# Substitutions in a minibinder against a lipoyl-binding domain

The target is a bacterial lipoyl-binding domain-containing protein.

Target sequence: MEVEVVMPRLGSEMTKGTIVEWFKKEGDRVSKDETLFLVDTEKAAIEVESEVTGVLKKILVSDKKQEVPVGQAIAIIETES

Starting minibinder sequence: SVSEEDLRLFILYVRNARGLREYMREAQQELREARRAGDRKKVREVQKQIRFIQRNQRRNRRKARRIMGKNPRVYRRVYRALQ

A model of the two together, with the target as the first chain:
Amino acid sequence: MEVEVVMPRLGSEMTKGTIVEWFKKEGDRVSKDETLFLVDTEKAAIEVESEVTGVLKKILVSDKKQEVPVGQAIAIIETES
Amino acid sequence: SVSEEDLRLFILYVRNARGLREYMREAQQELREARRAGDRKKVREVQKQIRFIQRNQRRNRRKARRIMGKNPRVYRRVYRALQ
């Protein structure tokens, strides 16, 4: 089962963010609540954790200069029981 | 002595604390509005968001304190300058 990781909404007026750093690579196993990436917003740099356990199958956004709208998919985690 | 990278990170963490406080203020306002509206689903969503912001505040504070501990006199002065 594939689960999309999306750019989270961190404030009521937040519309976009920039992914500063991925702490995981494609193919890495990830656990629920493990930190995945750092996002820079207009107000703060926020560490974002995984909501699921699985394998980080694909990173869709890796360019530090790319602004990403809230809700846009930025990675795919493959989950399996 | 004080490394350039530590100084850069410390300044980032101090400024980040301000932004996290702003996000918390916004989330608390959203929580009040959701409670007034009786929107139980929204209340749960905003409470989750608040806990997420709190975790980031704690991590950010811990990282800043770790750097400050390397040279408290210098970093305390830097902290005051950033206010």

Every structure and binding outcome here is a computational prediction, and none is a measurement.

## Step 1: N16→F

What happens when N16, on the binder's first helix, becomes phenylalanine?

Prediction: N16→F sharply decreases predicted affinity. The asparagine rests against target A44 and A45 and hydrogen-bonds to the A45 backbone. With phenylalanine, the binder cannot be placed on the target with confidence, so there are no new contacts to inspect. The ring cannot supply that hydrogen bond and may be too large for the space. The starting design remains the running best.

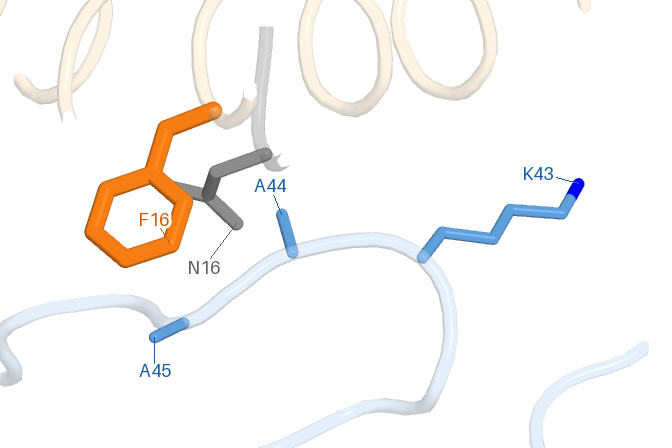
Binder N16→F beside target K43, A44 and A45, with the old side chain gray, the new one orange and target residues blue. Only one of the repeated predictions is pictured each time, with dashes for its possible hydrogen bonds; a bond that most other predictions lack is treated as absent in the text.

## Step 2: R55→Y

On the binder's second helix, how does tyrosine compare with R55?

Prediction: R55→Y is predicted to be damaging. The arginine forms a salt bridge with target E49, whereas tyrosine lies against that glutamate and hydrogen-bonds to it. Binder R59 gains a hydrogen bond to target T35, but binder F52 loses contact with target I46 and V48, and binder E26 loses its bond to the target S12 backbone. Both the missing charge pair and these wider changes may contribute. R55 stays.

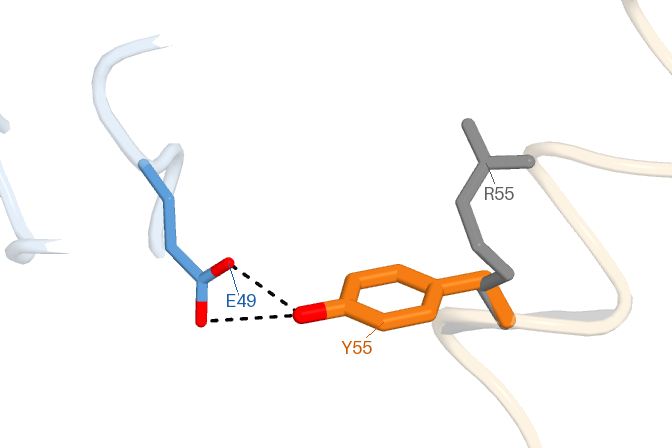
Binder R55→Y near target E49, with the old binder laid onto the new pose.

## Step 3: E30→K

What follows from reversing the charge of binder E30, on the first helix?

Prediction: With E30→K, predicted affinity increases. The glutamate has a salt bridge with target R9 and touches target S12, while the lysine has no lasting contact, so the direct contacts do not explain the gain. Elsewhere, binder Y23 reaches target I46, binder E22 stops packing against target K43, and binder E26 is no longer close to the like-charged target E13. Relief of that repulsion may outweigh the lost bridge. E30→K joins the running best.

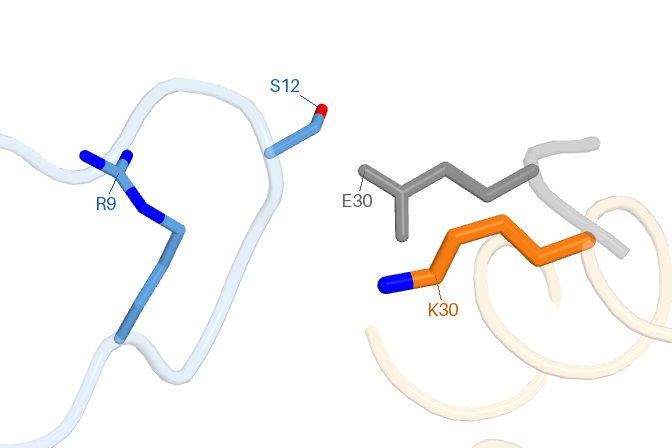
Binder E30→K with target R9 and S12.

## Step 4: Y23→L

Suppose binder Y23, also on the first helix, becomes leucine: what changes?

Prediction: Y23→L decreases predicted affinity. The tyrosine spans target L10, G11, K43, A44 and I46 and hydrogen-bonds to target T41. Leucine keeps only the K43 contact. Binder N16 also loses its packing against target A45, and binder F52 against target I46. A long aromatic side chain with a polar tip seems suited to bridging these two target loops, and Y23 is retained.

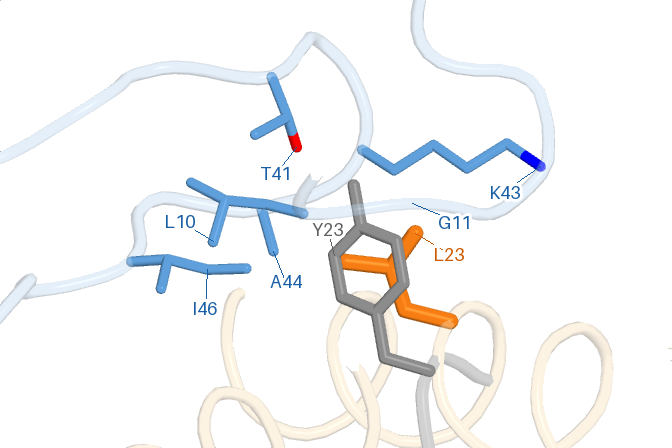
Binder Y23→L among target L10, G11, T41, K43, A44 and I46.

## Step 5: K48→R

What does exchanging lysine for arginine do at binder position 48, on the second helix?

Prediction: K48→R is predicted to be tolerated, with little change either way. Neither side chain holds a persistent target contact in this comparison, and the positive charge is conserved, which probably accounts for the similar result. The running best keeps K48.

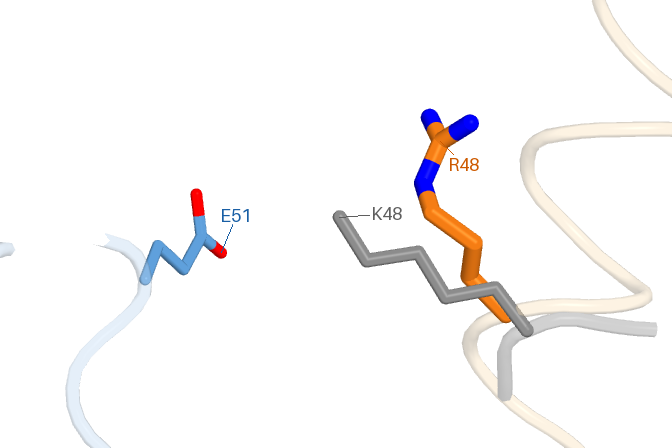
Binder K48→R with target E51.

## Step 6: K63→R

And what of the same exchange at binder K63, farther along that helix?

Prediction: Predicted affinity decreases with K63→R. The lysine forms a salt bridge with target E47. Arginine preserves it and adds packing against target F23 and E47, so the contacts offer no clear reason for the decline. Touching more of the target does not guarantee a better prediction. K63 stays.

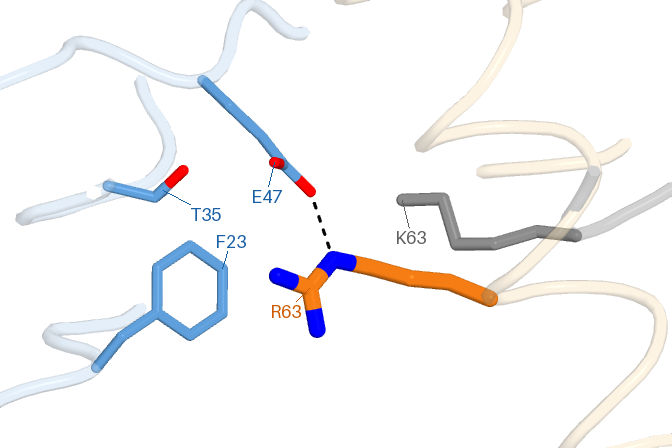
Binder K63→R beside target F23, T35 and E47.

## Step 7: Q49→I

How does the design respond when binder Q49, on the second helix, becomes a hydrophobic isoleucine?

Prediction: Q49→I leaves predicted affinity about the same. In the running best, glutamine only grazes target R9 and L10, and isoleucine does likewise. Binder Y23 trades packing against target I46 for T41, and binder R59 settles against target E49. Hydrophobicity alone appears to add little here, and the substitution is not kept.

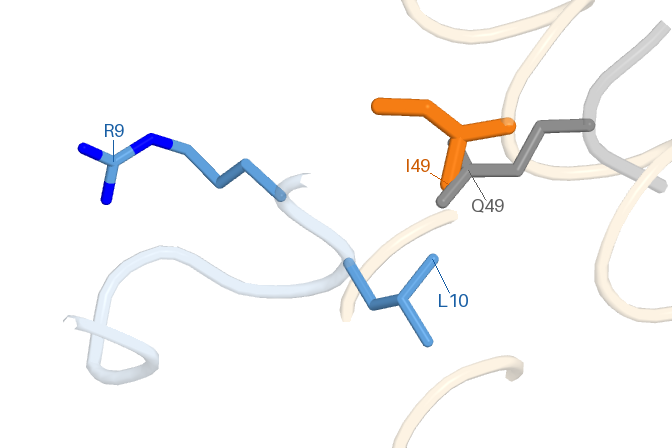
Binder Q49→I next to target R9 and L10.

## Step 8: G19→I

What happens if binder G19, on the first helix, acquires an isoleucine side chain?

Prediction: G19→I is predicted to be severely damaging. Glycine makes only glancing contact with target K43 and A44, and the variant yields no reliable bound arrangement. A plausible reading is that the helix passes too close to this target loop to admit a branched side chain. A residue with little contact can matter for the room it leaves. G19 remains.

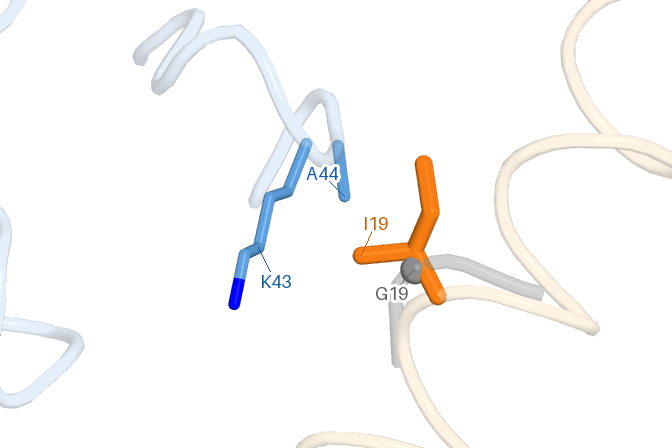
Binder G19→I near target K43 and A44, with the variant laid onto the earlier design's pose.

## Step 9: Q49→K

Back at binder Q49, what does lysine do?

Prediction: Q49→K is predicted to be advantageous. Where glutamine merely brushes target R9 and L10, lysine hydrogen-bonds to the R9 backbone. Since isoleucine makes little difference here, the benefit plausibly comes from a long, flexible side chain whose charged tip can reach a backbone carbonyl. The running best now carries E30→K/Q49→K.

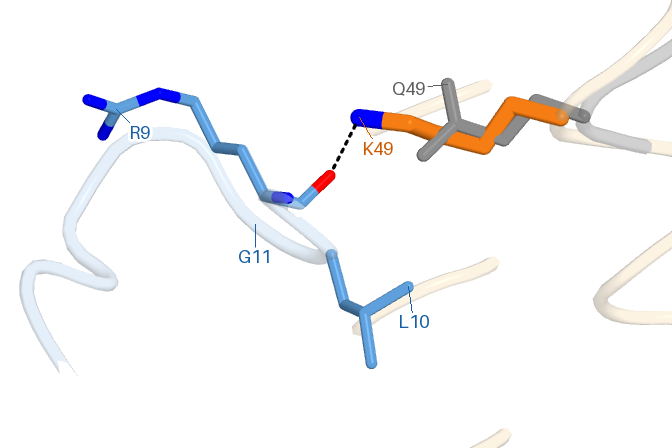
Binder Q49→K with target R9, L10 and G11.

## Step 10: V78→I

On the binder's third helix, what is the effect of enlarging V78 to isoleucine?

Prediction: Predicted affinity is essentially unchanged by V78→I. Neither residue is in steady contact with the target, and a small hydrophobic change away from the interface probably disturbs little. V78 is retained.

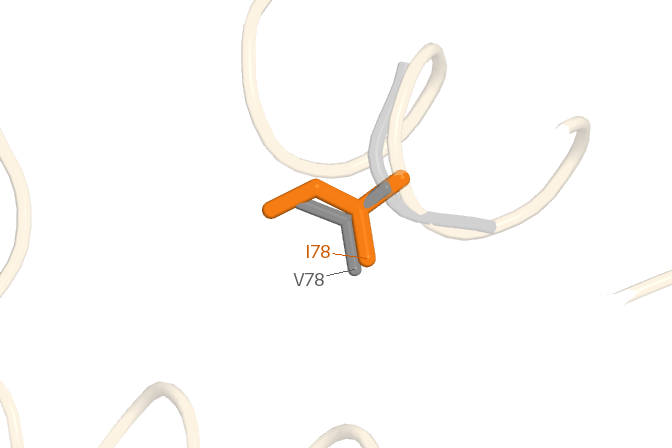
Binder V78→I, with no target residue close enough to be drawn.

## Step 11: E26→H

How does histidine fare in place of binder E26, on the first helix?

Prediction: E26→H decreases predicted affinity. In the running best, the glutamate lies against target G11 and S12 and hydrogen-bonds to both the backbone and the side chain of S12. Histidine gives up these contacts and only skims target K43. Losing the hold on the serine is the likely cost, and E26 stays.

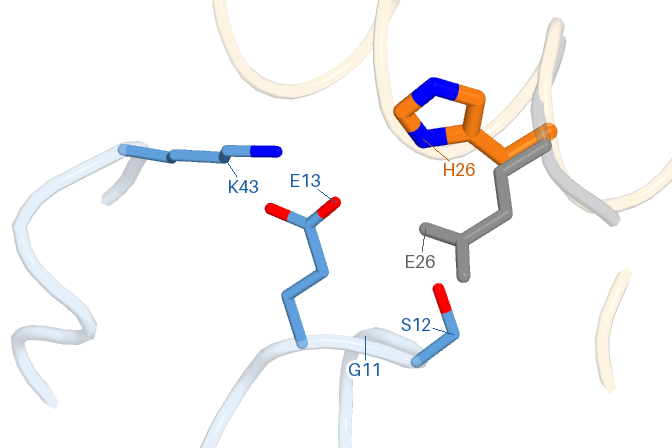
Binder E26→H among target G11, S12, E13 and K43.

## Step 12: E26→L

What if binder E26 becomes leucine instead?

Prediction: E26→L is also predicted to be damaging. The glutamate's packing against target G11 and S12 and its bonds to S12 disappear, and leucine finds no stable partner. A nonpolar side chain cannot accept hydrogen bonds from a backbone amide or a serine hydroxyl, which seems to be this position's job. The running best is unchanged.

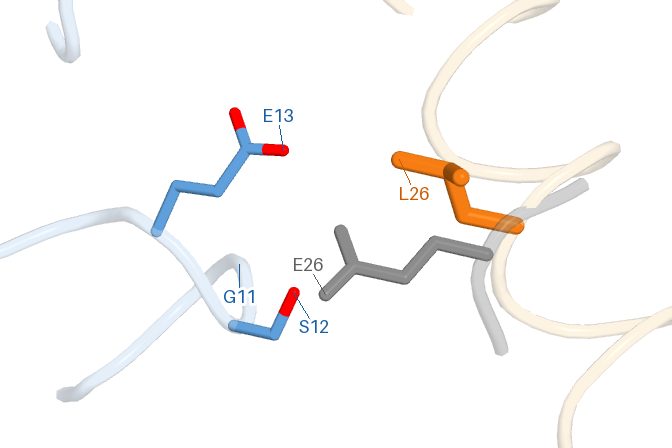
Binder E26→L beside target G11, S12 and E13.

## Step 13: K48→W

What comes of placing tryptophan at binder K48?

Prediction: With K48→W, predicted affinity decreases. In the model of the current running best, unlike that in step 5, K48 forms a salt bridge with target E51. Tryptophan hardly reaches that glutamate. Together with the earlier tolerance of arginine, this suggests that positive charge suits the position better than aromatic bulk. K48 is kept.

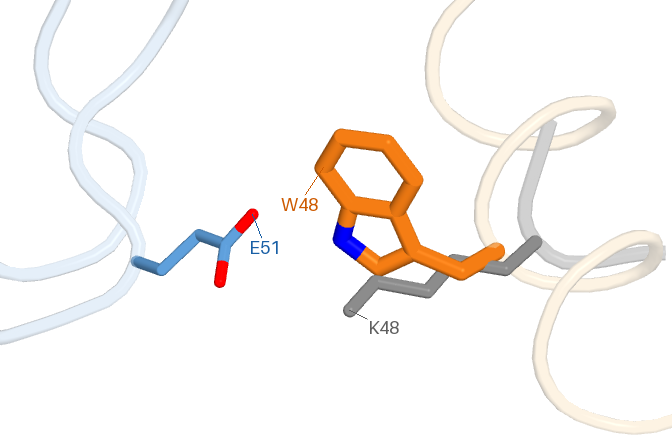
Binder K48→W near target E51.

## Step 14: E26→Y

Tyrosine offers both a ring and a hydroxyl, so how does it compare with binder E26?

Prediction: E26→Y brings a large decrease in predicted affinity. Tyrosine still leans on target S12, but it reproduces neither the glutamate's hydrogen bonds to that residue nor its contact with target G11. Histidine, leucine and tyrosine all lose those bonds, which points to a preference for the carboxylate. The contacts do not show why tyrosine fares worst, though its size may matter. E26 again stays.

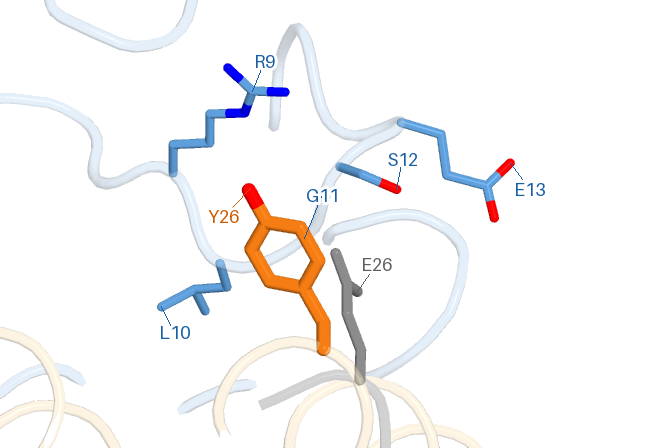
Binder E26→Y with target R9, L10, G11, S12 and E13.

## Step 15: N16→L

What does leucine, close to asparagine in size, do at binder N16?

Prediction: N16→L is predicted to be strongly damaging. Leucine keeps the packing against target A45 but loses the A44 contact and the hydrogen bond to the A45 backbone. Elsewhere, binder E5 comes near the like-charged target E21, while binder Y13 bonds to target E47 and binder R59 touches target T35. Since leucine and phenylalanine both fare badly, the missing hydrogen bond looks like a better common explanation than size alone. Leucine is not carried forward.

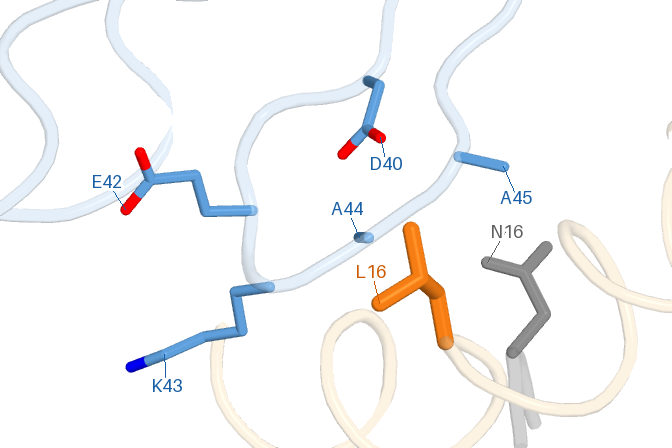
Binder N16→L among target D40, E42, K43, A44 and A45.

## Step 16: N16→T

And what does threonine do at binder N16?

Prediction: N16→T increases predicted affinity. Like asparagine, threonine touches target A44 and hydrogen-bonds to the target A45 backbone. It no longer packs against A45, but binder L12, one helical turn away, now does. Set beside phenylalanine and leucine, this suggests that the position needs a small polar side chain, and the shorter one may let its neighbor approach. The running best becomes N16→T/E30→K/Q49→K.

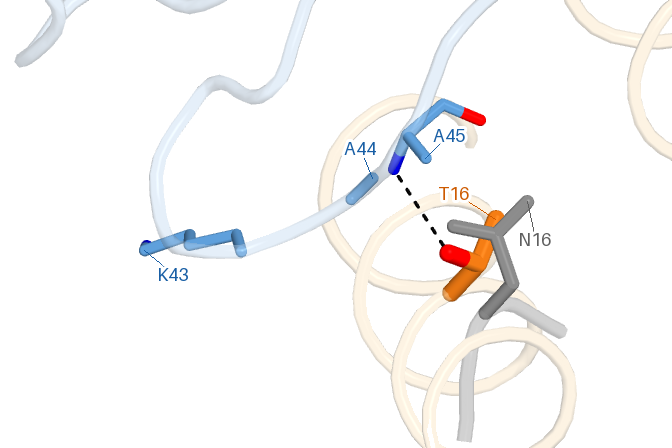
Binder N16→T beside target K43, A44 and A45.

## Step 17: K41→R

What happens when binder K41, on the second helix, becomes arginine?

Prediction: K41→R is predicted to be tolerated, without a clear gain. Neither residue keeps up any contact with the target, and both are positive, so the interface is probably little affected. K41 stays.

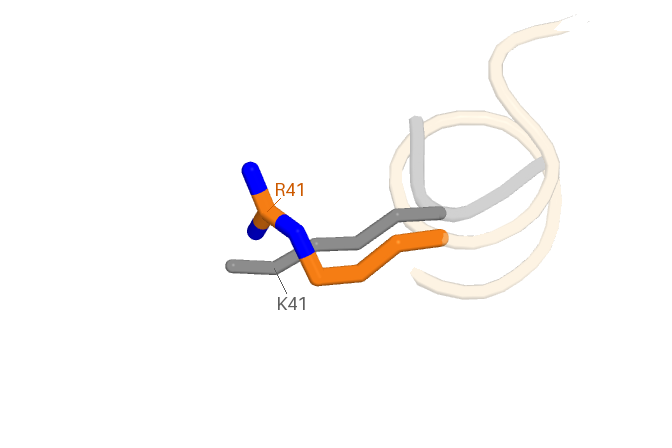
Binder K41→R, with no target residue near enough to be shown.

## The design with N16→T/E30→K/Q49→K

The overall best design carries N16→T/E30→K/Q49→K. Its predicted affinity is far higher than that of the start, and its interface is modelled with confidence.

Final sequence: SVSEEDLRLFILYVRTARGLREYMREAQQKLREARRAGDRKKVREVQKKIRFIQRNQRRNRRKARRIMGKNPRVYRRVYRALQ

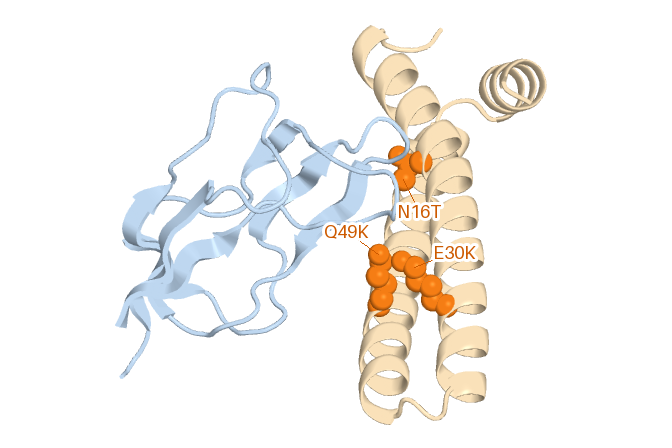
The whole final complex, with the target pale blue, the binder pale orange and the side chains of N16→T/E30→K/Q49→K as orange spheres.

## What does this target want from a binder?

On the binder's first helix, the predictions favor a close fit and hydrogen bonds to the target's backbone. Position 16 calls for a small polar residue that bonds to target A45, with threonine the best of those tried, and glycine at 19 appears to leave necessary room. Tyrosine at 23 links the target loops around L10 and K43, and glutamate at 26 holds target S12. Lysine is favored over glutamate at 30, perhaps indirectly.

On the second helix, the predictions favor positive side chains. Binder K49 reaches the target backbone, at L10 in the final model, while binder K48, R55, R59 and K63 meet the acidic row of target E51, E49 and E47.

Other binder positions support the modelled interface but are untested by substitution. L12 covers target A45, L20 and F52 cover the hydrophobic patch around target I46, N56 bonds to the target E47 backbone, and E22 pairs with target K43.

The predictions argue against hydrophobic replacements at binder position 16, bulk at 19, leucine at 23, losing the carboxylate at 26, aromatic residues in place of the charges at 48 and 55, and arginine at 63.